# Substitutions in a minibinder against a Photobacterium cystatin domain-containing protein

The target is a cystatin domain-containing protein from Photobacterium.

Target sequence: MNNIAGGWTPYSTHIDDEMRHVFDQAMEGLLGVSYEPFAVSTQIVAGVNYHFLCNAKVADREGTEYAVMVTISELINAKPVINEIHKI

Starting minibinder sequence: MSEEEEELVEELFEKMMEIFGVEDEEELAEELSKRLAEKGNVKVAFEVNGHQLALFINKNSDGEVFIRAQDDTPPAEAAELFKELLKALLQ

The predicted pose of the binder on its target:
């Protein structure tokens, strides 16, 4: 593993229960677009930063689909928060 | 504000009305106020003119309401921070 202070891990398609919980907490109640993560990369900080690659689907009749990266920060003693949703 | 920025603001407002299922700005302000009172926050993601946008609105324990956009958000600065938090929720 090449994750030295401040580095991001390689993306993995294995999203364990802990990382899934972080994603679900950050995304709770989000309206407009639904996101299903399929890969994750992490960075150790004072807590953990996450990059989740997601399939996105707009909540409309057309059901438009595209890919995004969702950046989430889980700082120590804080709830996970969304920093950015970036279309790729 | 340029005409492109005005158009983006109008598109954002229309999208927000669609997402929240309301017909005008007064109804939108009421719906937002209701959700903030019930849940303390509103999070919304959408696409306007090819741009992915997200807005995060929170109410603190003192009753103060904050809005932020995602870090790389253009235009016109998350529609002028959701048009000054919808005219301070229509004061």
């Amino acid at each position: 593993m090449n994750n030295i202070a401040g580095g991001w891990t390689p993306y993995s398609t294995h999203i364990d229960d802990e990382m899934r919980h972080v994603f679900d907490q950050a995304m709770e109640g989000l309206l407009g677009v639904s996101y299903e993560p399929f890969a994750v990369s992490t960075q150790i900080v004072a807590g953990v930063n996450y990059h989740f690659l997601c399939n996105a689907k707009v909540a409309d009749r057309e059901g438009t689909e595209y890919a995004v990266m969702v950046t989430i920060s889980e700082l120590i003693n804080a709830k996970p928060v969304i920093n950015e949703i970036h279309k790729i | 504000m340029s005409e492109e920025e005005e158009e983006l603001v109008e598109e954002l407002f229309e999208k927000m009305m669609e997402i929240f299922g309301v017909e005008d700005e007064e109804e939108l302000a009421e719906e937002l106020s209701k959700r903030l009172a019930e849940k303390g926050n509103v999070k919304v993601a959408f696409e306007v003119n090819g741009h992915q946008l997200a807005l995060f609105i929170n109410k603190n324990s003192d009753g103060e309401v904050f809005i932020r956009a995602q870090d790389d958000t253009p235009p016109a600065e998350a529609a002028e921070l959701f048009k000054e938090l919808l005219k301070a929720l229509l004061q």

All structures and binding effects described here are predicted by computation, and none has been measured.

## K43→L

The first variant takes the starting design as its parent and replaces K43, on the binder's first strand, with leucine. The lysine hydrogen bonds to the backbone of target A26 and E28, lies against target L30, and pairs its main chain with that of target L31.

Computed binding goes down sharply, and the binder can no longer be placed reliably on the target. Leucine is hydrophobic enough to suit L30, but its shorter, branched side chain may fit poorly where the lysine extends.

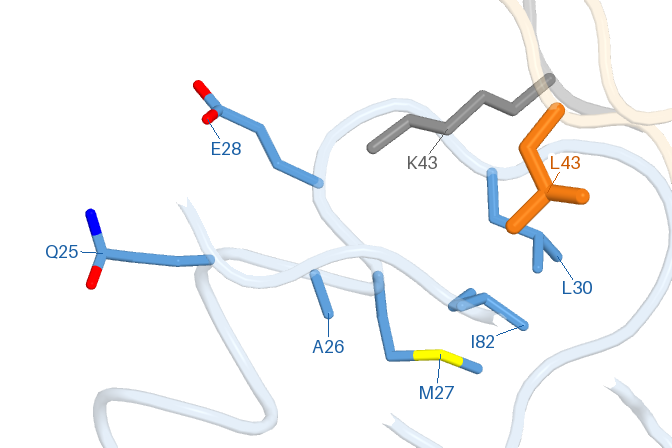
K43→L is shown with the old side chain in gray, the new one in orange, and target residues, including A26, E28 and L30, in blue. These views use one predicted model apiece and draw its polar contacts as dashes; the discussion ignores those that don't recur across predictions.

## A45→G and D72→G

Two binder residues become glycine. A45, on the first strand, touches target L30, V33 and Y35 and makes a backbone hydrogen bond with L31. The loop residue D72 rests against target E84, close to its like charge.

The calculation disfavors this variant. G45 keeps the backbone bond but gives up the packing, and G72 has no lasting contact. Losing the alanine methyl group plausibly outweighs any relief of charge repulsion, although the two effects are not separated.

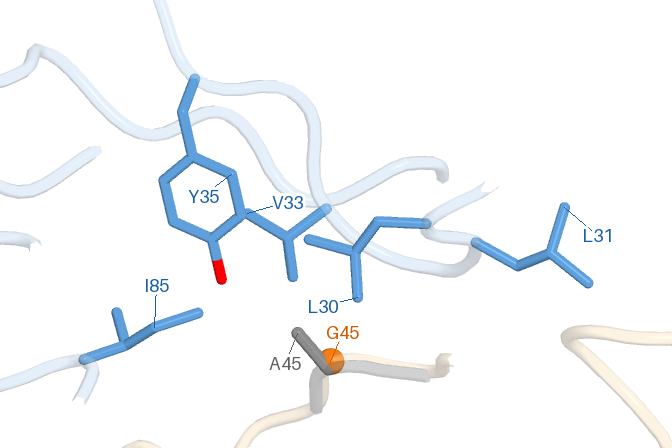
A45→G is shown among target L30, L31, V33, Y35 and I85.

## K43→Y and A45→R

Both substitutions add bulk to the binder strand that pairs with target L31. Tyrosine replaces K43, which reaches the backbone of target A26 and E28, and arginine replaces A45, which sits against target L30, V33 and Y35.

Predicted binding is greatly reduced, and no dependable complex emerges. A long, charged arginine probably suits the alanine's hydrophobic niche poorly, and a rigid ring at position 43 could add to the crowding.

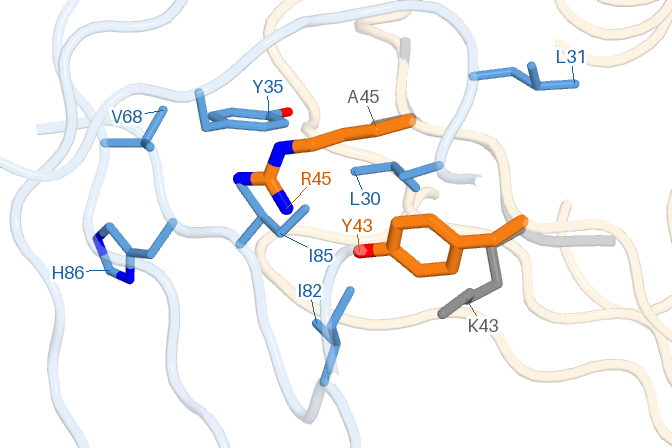
The K43→Y and A45→R variant is laid onto the parent's pose, near target L30, L31, Y35 and I82.

## R68→F and D71→H

On the binder's third strand, R68 hydrogen bonds to the backbone of target I82, while D71 in the following loop pairs its main chain with target N83. They become phenylalanine and histidine, respectively.

The predicted effect is strongly negative, leaving the binding geometry uncertain. Phenylalanine cannot donate the arginine's hydrogen bond, which offers one explanation, but the histidine may also disturb the loop.

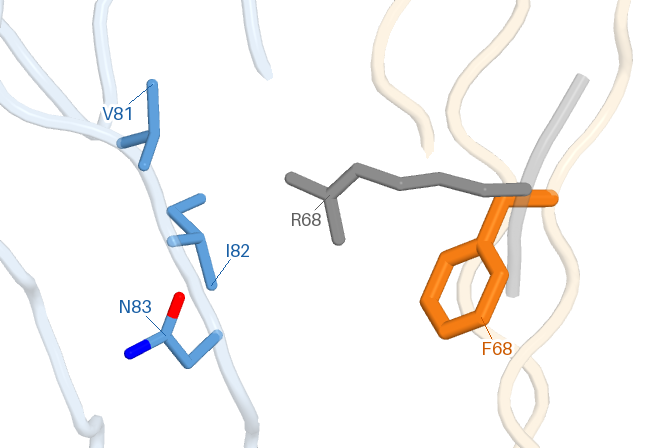
R68→F appears beside target V81, I82 and N83.

## R68→Y

Here binder R68, the hydrogen-bond partner of the target I82 backbone, is changed alone, to tyrosine.

This substitution is expected to hurt considerably, and the model finds no convincing placement. A change at position 68 is thus enough to upset the predicted interface. Tyrosine can donate a hydrogen bond, but its stiff ring probably cannot position the donor as arginine does.

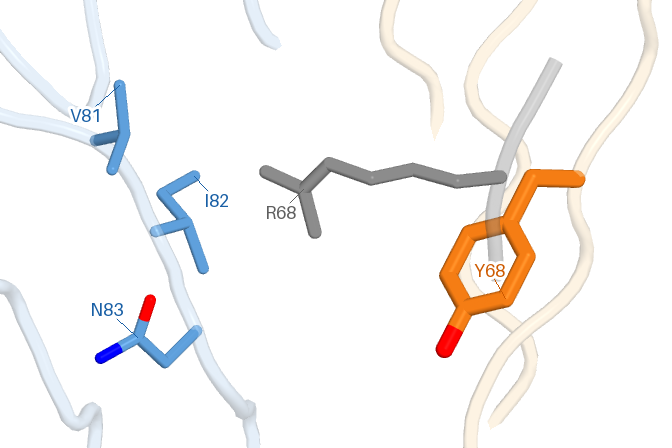
R68→Y is drawn with target V81, I82 and N83.

## R35→E

This variant reverses the charge of R35, a residue on the binder's second helix that only grazes target L31.

Predicted binding is essentially unchanged, so the starting design remains the parent. E35 has no persistent target contact. Elsewhere, binder G50 gains a backbone hydrogen bond to target K87, binder D71 loses its bond with target N83, and binder D72 no longer sits close to the charge of target E84. These shifts may offset one another, and position 35 itself appears peripheral.

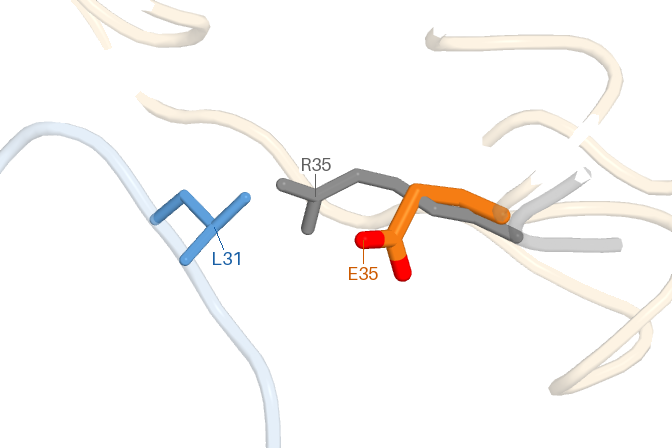
R35→E is shown with target L31.

## F20→L and K43→M

F20, on the binder's first helix, lies against target L31 and becomes leucine. Binder K43, which touches target L30 and bonds to the backbone of A26 and E28, becomes methionine.

Computed binding goes up, and both substitutions pass into the new parent. M43 gives up the lysine's side-chain hydrogen bonds but retains the L30 contact and the backbone pairing with L31. Binder L20 only brushes L31, binder V44 stops packing against it, and binder E47 gains contact with target Y66.

The lysine's hydrogen bonds are evidently dispensable here, so their loss seems an incomplete explanation for K43→L. Lysine and methionine share a long, flexible, unbranched shape, which may be what the site requires. The gain cannot be assigned to either substitution alone.

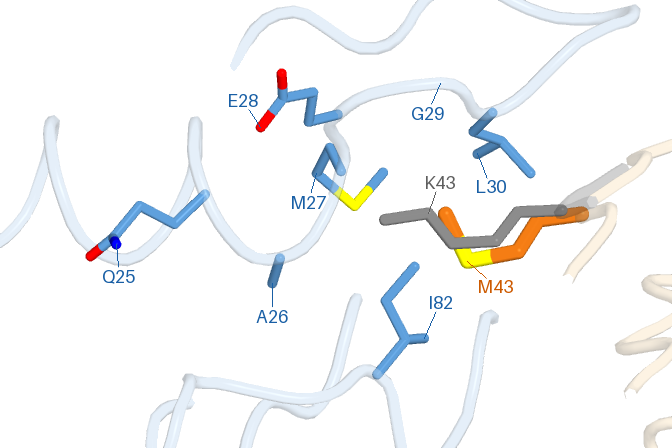
K43→M is shown among target residues including A26, E28, L30 and I82.

## F46→A

Binder F46, on the first strand, makes only marginal contact with target V33. This variant trims it to alanine.

Predicted binding is reduced. A46 has the same marginal contact, and new packing even appears between binder M43, Q52 and A54 and target I82, Y66 and I85, respectively. The contacts do not explain the decline, although the ring might support the binder's own fold.

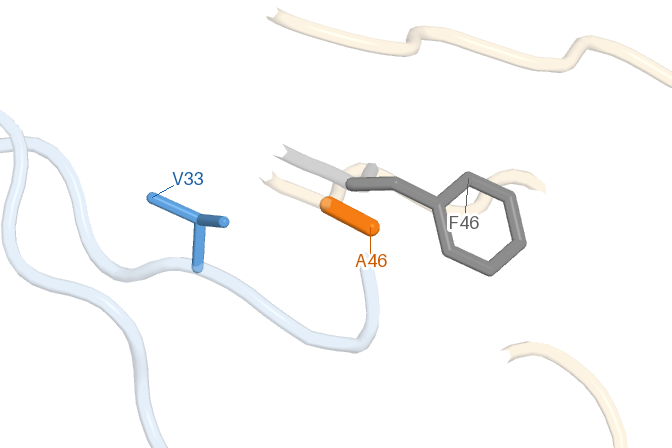
F46→A is drawn next to target V33.

## F56→L and R68→Q

Two binder residues converge on target I82: F56 packs against it from the second strand, and R68 bonds to its backbone. They become leucine and glutamine, respectively.

The variant is strongly disfavored by the calculation, which yields no trustworthy arrangement of the chains. Both replacements are shorter than the originals and may fail to reach I82, though either could account for most of the loss.

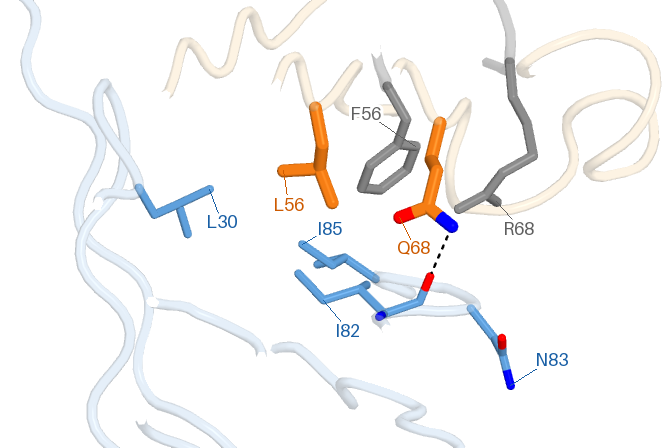
F56→L and R68→Q appear with target L30, I82, N83 and I85.

## E47→P and R68→K

Proline replaces binder E47, a first-strand residue resting on target Y66. Lysine replaces binder R68, which bonds to the backbone of target I82.

Computed binding goes down by a wide margin. P47 touches target V58 and Y66, whereas K68 holds no stable contact, suggesting that positive charge alone does not reproduce the arginine's interaction. Proline also lacks an amide hydrogen and may distort the strand despite its added packing.

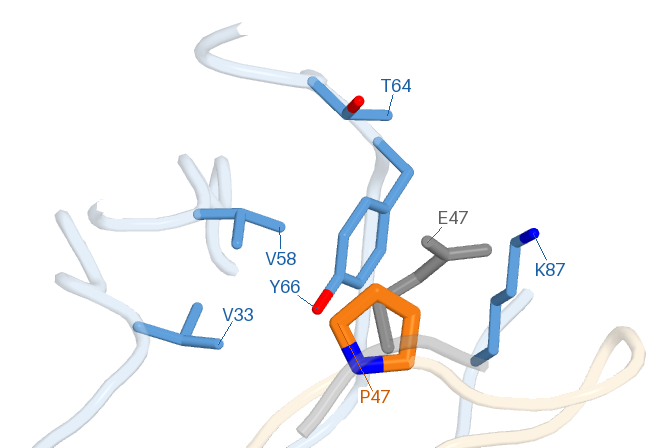
E47→P is shown with target V33, V58, T64, Y66 and K87.

## E47→Q and A54→P

Binder E47, in contact with target Y66, now becomes glutamine. Binder A54, which lightly touches target I85 from the second strand, becomes proline.

The pair is expected to hurt substantially, and its position on the target is unresolved. Glutamine preserves the shape of glutamate, so a proline interrupting the sheet's hydrogen bonds is the likelier cause, although it is not tested alone.

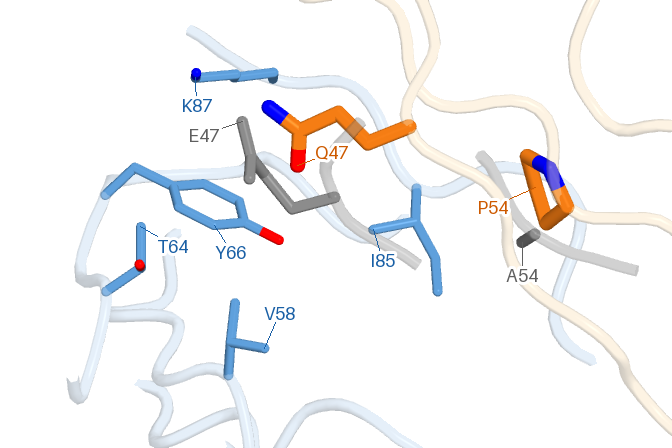
The E47→Q and A54→P variant is overlaid on the parent's pose, with target V58, Y66, I85 and K87.

## I19→L and M43→L

Leucine is introduced at two binder positions. I19, on the first helix, covers target L31 and G32, while M43 lies against target L30 and pairs with the L31 backbone.

Predicted binding falls steeply, with no reliable bound structure. The result echoes K43→L and fits a preference for an unbranched chain at position 43, though the altered shape at position 19 may contribute.

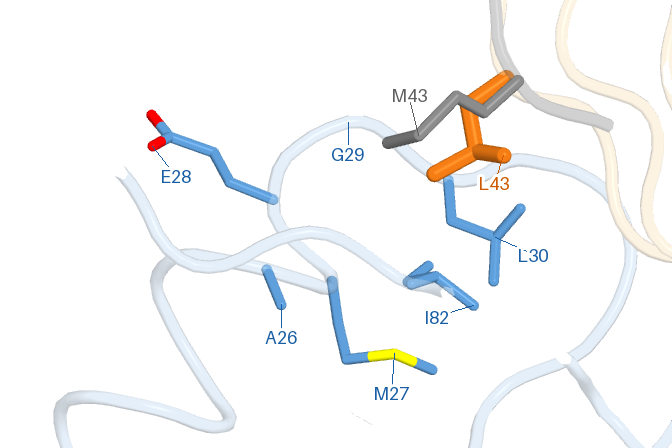
M43→L is shown on the parent's pose, near target A26, E28, L30 and I82.

## A45→L and F46→M

These substitutions affect neighbors on the binder's first strand. A45 nestles against target L30, V33 and Y35 and bonds to the L31 backbone, whereas F46 only skims V33.

A large negative effect is predicted, and the chains adopt no well-defined complex. Leucine may be too big for a position where the two backbones approach closely enough to pair. Removing the F46 ring, already disfavored in F46→A, could compound the problem.

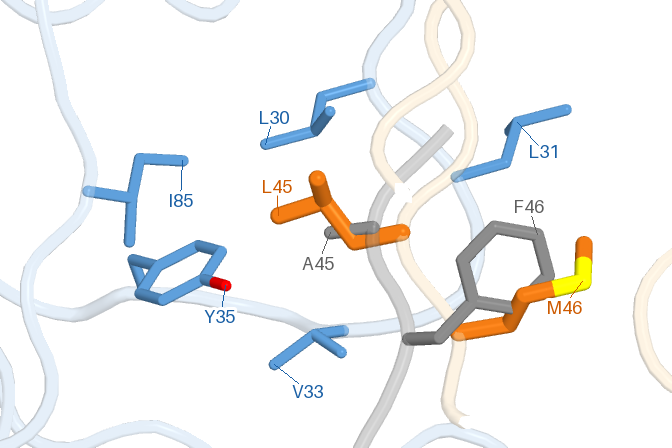
A45→L and F46→M are drawn with target L30, L31, V33 and Y35.

## E47→L

Binder E47 forms a salt bridge with target K87 in the starting design and rests on target Y66 in the current parent. This variant changes it alone, to leucine.

Predicted binding is improved, and the variant becomes the parent. L47 packs against target V58, T64, Y66 and K87. These residues offer considerable nonpolar surface, including an aromatic ring and the lysine's hydrocarbon stem, which leucine probably covers more favorably than a carboxylate can. Unlike proline, it also leaves the strand's backbone chemistry intact.

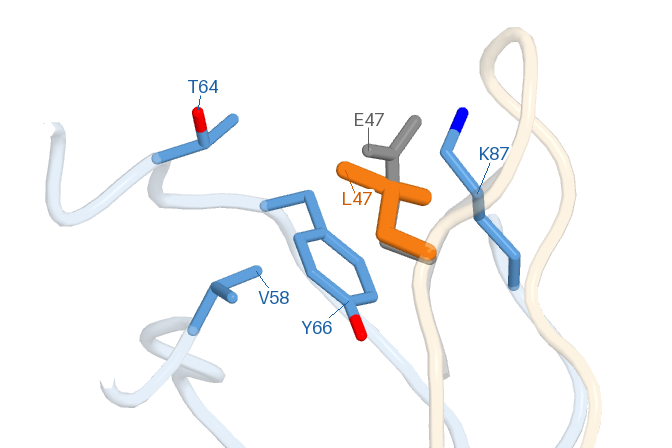
E47→L is shown among target V58, T64, Y66 and K87.

## A54→V and T73→P

Valine replaces binder A54, which just reaches target I85. Proline replaces binder T73, a loop residue without a consistent target contact.

The calculation favors this variant, and both substitutions are carried forward. V54 packs against I85, while P73 still has no steady partner. Binder Q52 exchanges its packing on I85 for a hydrogen bond to that residue's backbone, and binder Q70 gains one to the backbone of target N83. Valine suits strands and plausibly fills a gap beside I85, but proline could also help by stiffening the loop, so the credit remains undivided.

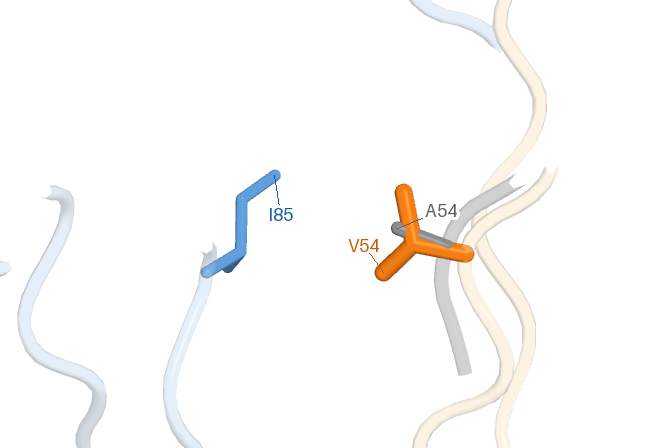
A54→V appears beside target I85.

## N58→R and E84→K

Binder N58, on the second strand, becomes arginine, and the binder's own E84, on its third helix, becomes lysine. Neither original residue maintains contact with the target.

Computed binding stays about level, and the parent is retained. The new side chains also remain unengaged, so added positive charge at these sites seems to matter little.

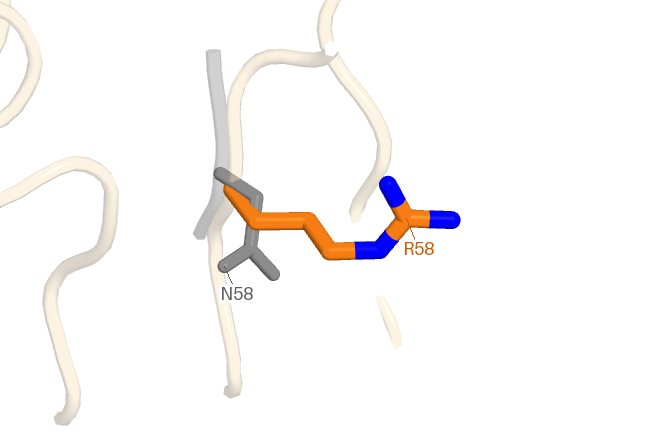
N58→R is shown with no target residue close enough to be drawn.

## L20→E and Q70→H

Binder L20, at the fringe of target L31, becomes glutamate. Histidine replaces Q70 on the binder's third strand, which lies against target E84 and hydrogen bonds to the backbone of target N83 and I85.

Predicted binding is severely reduced, and no credible docking is obtained. Glutamate may bring charge into hydrophobic surroundings, and histidine may lack the geometry for the glutamine's bonds. Either explanation could suffice.

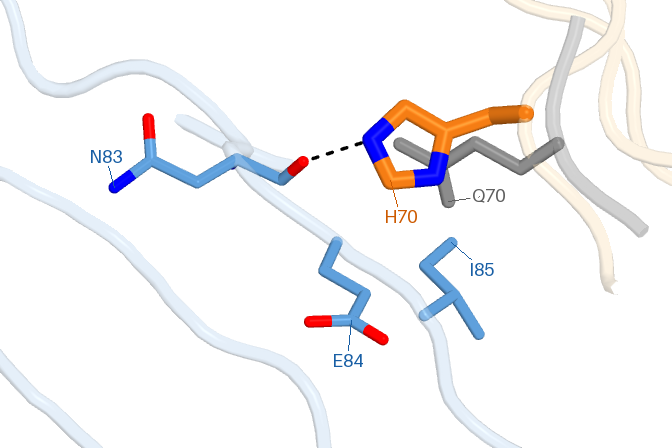
Q70→H is drawn with target N83, E84 and I85.

## Q70→E

Binder Q70, which spans target N83, E84 and I85, is changed alone to the similarly shaped but negatively charged glutamate.

The predicted effect is roughly neutral, and the parent keeps its glutamine. E70 preserves the packing on target E84 and the bond to the I85 backbone but loses the bond to N83, consistent with a carboxylate's inability to donate a hydrogen. Shape and the I85 bond may therefore matter more here than charge.

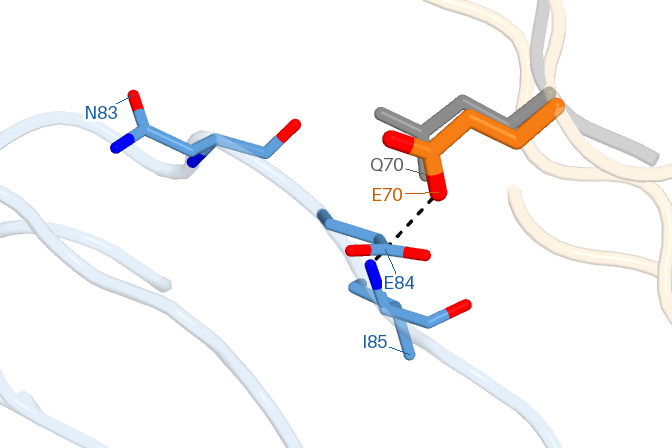
Q70→E is shown alongside target N83, E84 and I85.

## The final design and what the predictions favor

The best design carries F20→L, K43→M, E47→L, A54→V and T73→P. Its predicted binding is greatly improved over the start, and its interface is modelled with confidence.

Final sequence: MSEEEEELVEELFEKMMEILGVEDEEELAEELSKRLAEKGNVMVAFLVNGHQLVLFINKNSDGEVFIRAQDDPPPAEAAELFKELLKALLQ

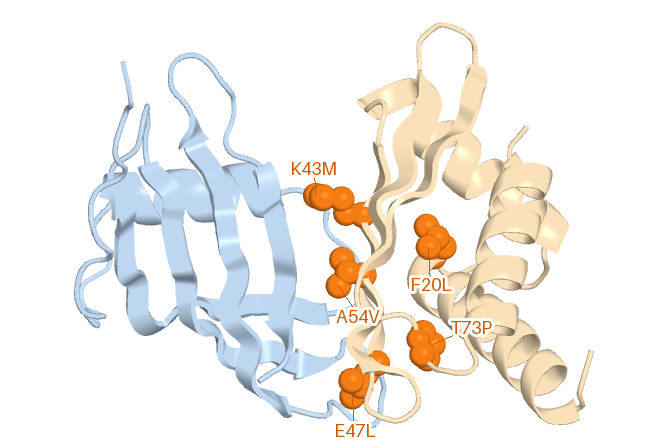
The whole final complex is shown with the target in pale blue, the binder in pale orange, and side chains that differ from the start as orange spheres.

The predictions favor a binder whose first strand pairs with the backbone of target L31 through positions 43 and 45, with binder I19 covering target L31 and G32. Position 43 appears to need a long, unbranched side chain such as methionine, which reaches target L30 and I82 in the final model. Alanine is the best supported choice at position 45, beside target V33. Position 47 prefers leucine to glutamate against target V58, T64, Y66 and K87, the only gain traced to a single substitution.

Along target I82 to K87, the favored design combines hydrophobic packing with hydrogen bonds to the backbone. Binder V54 and F56 cover target I85 and I82, respectively. Binder Q52, never varied, bonds to target Y35, Y66 and the I85 backbone, while position 70 accepts glutamine or glutamate. Arginine is the safest choice at binder position 68: its bond to I82 is not among the final model's main contacts, yet every variant replacing it is strongly disfavored.

Within the binder, the calculations argue against leucine at position 43, tyrosine at 68 and trimming F46 to alanine. Less certainly, because the evidence comes from paired substitutions, they also discourage glycine or bulky residues at position 45 and proline within the interface strands.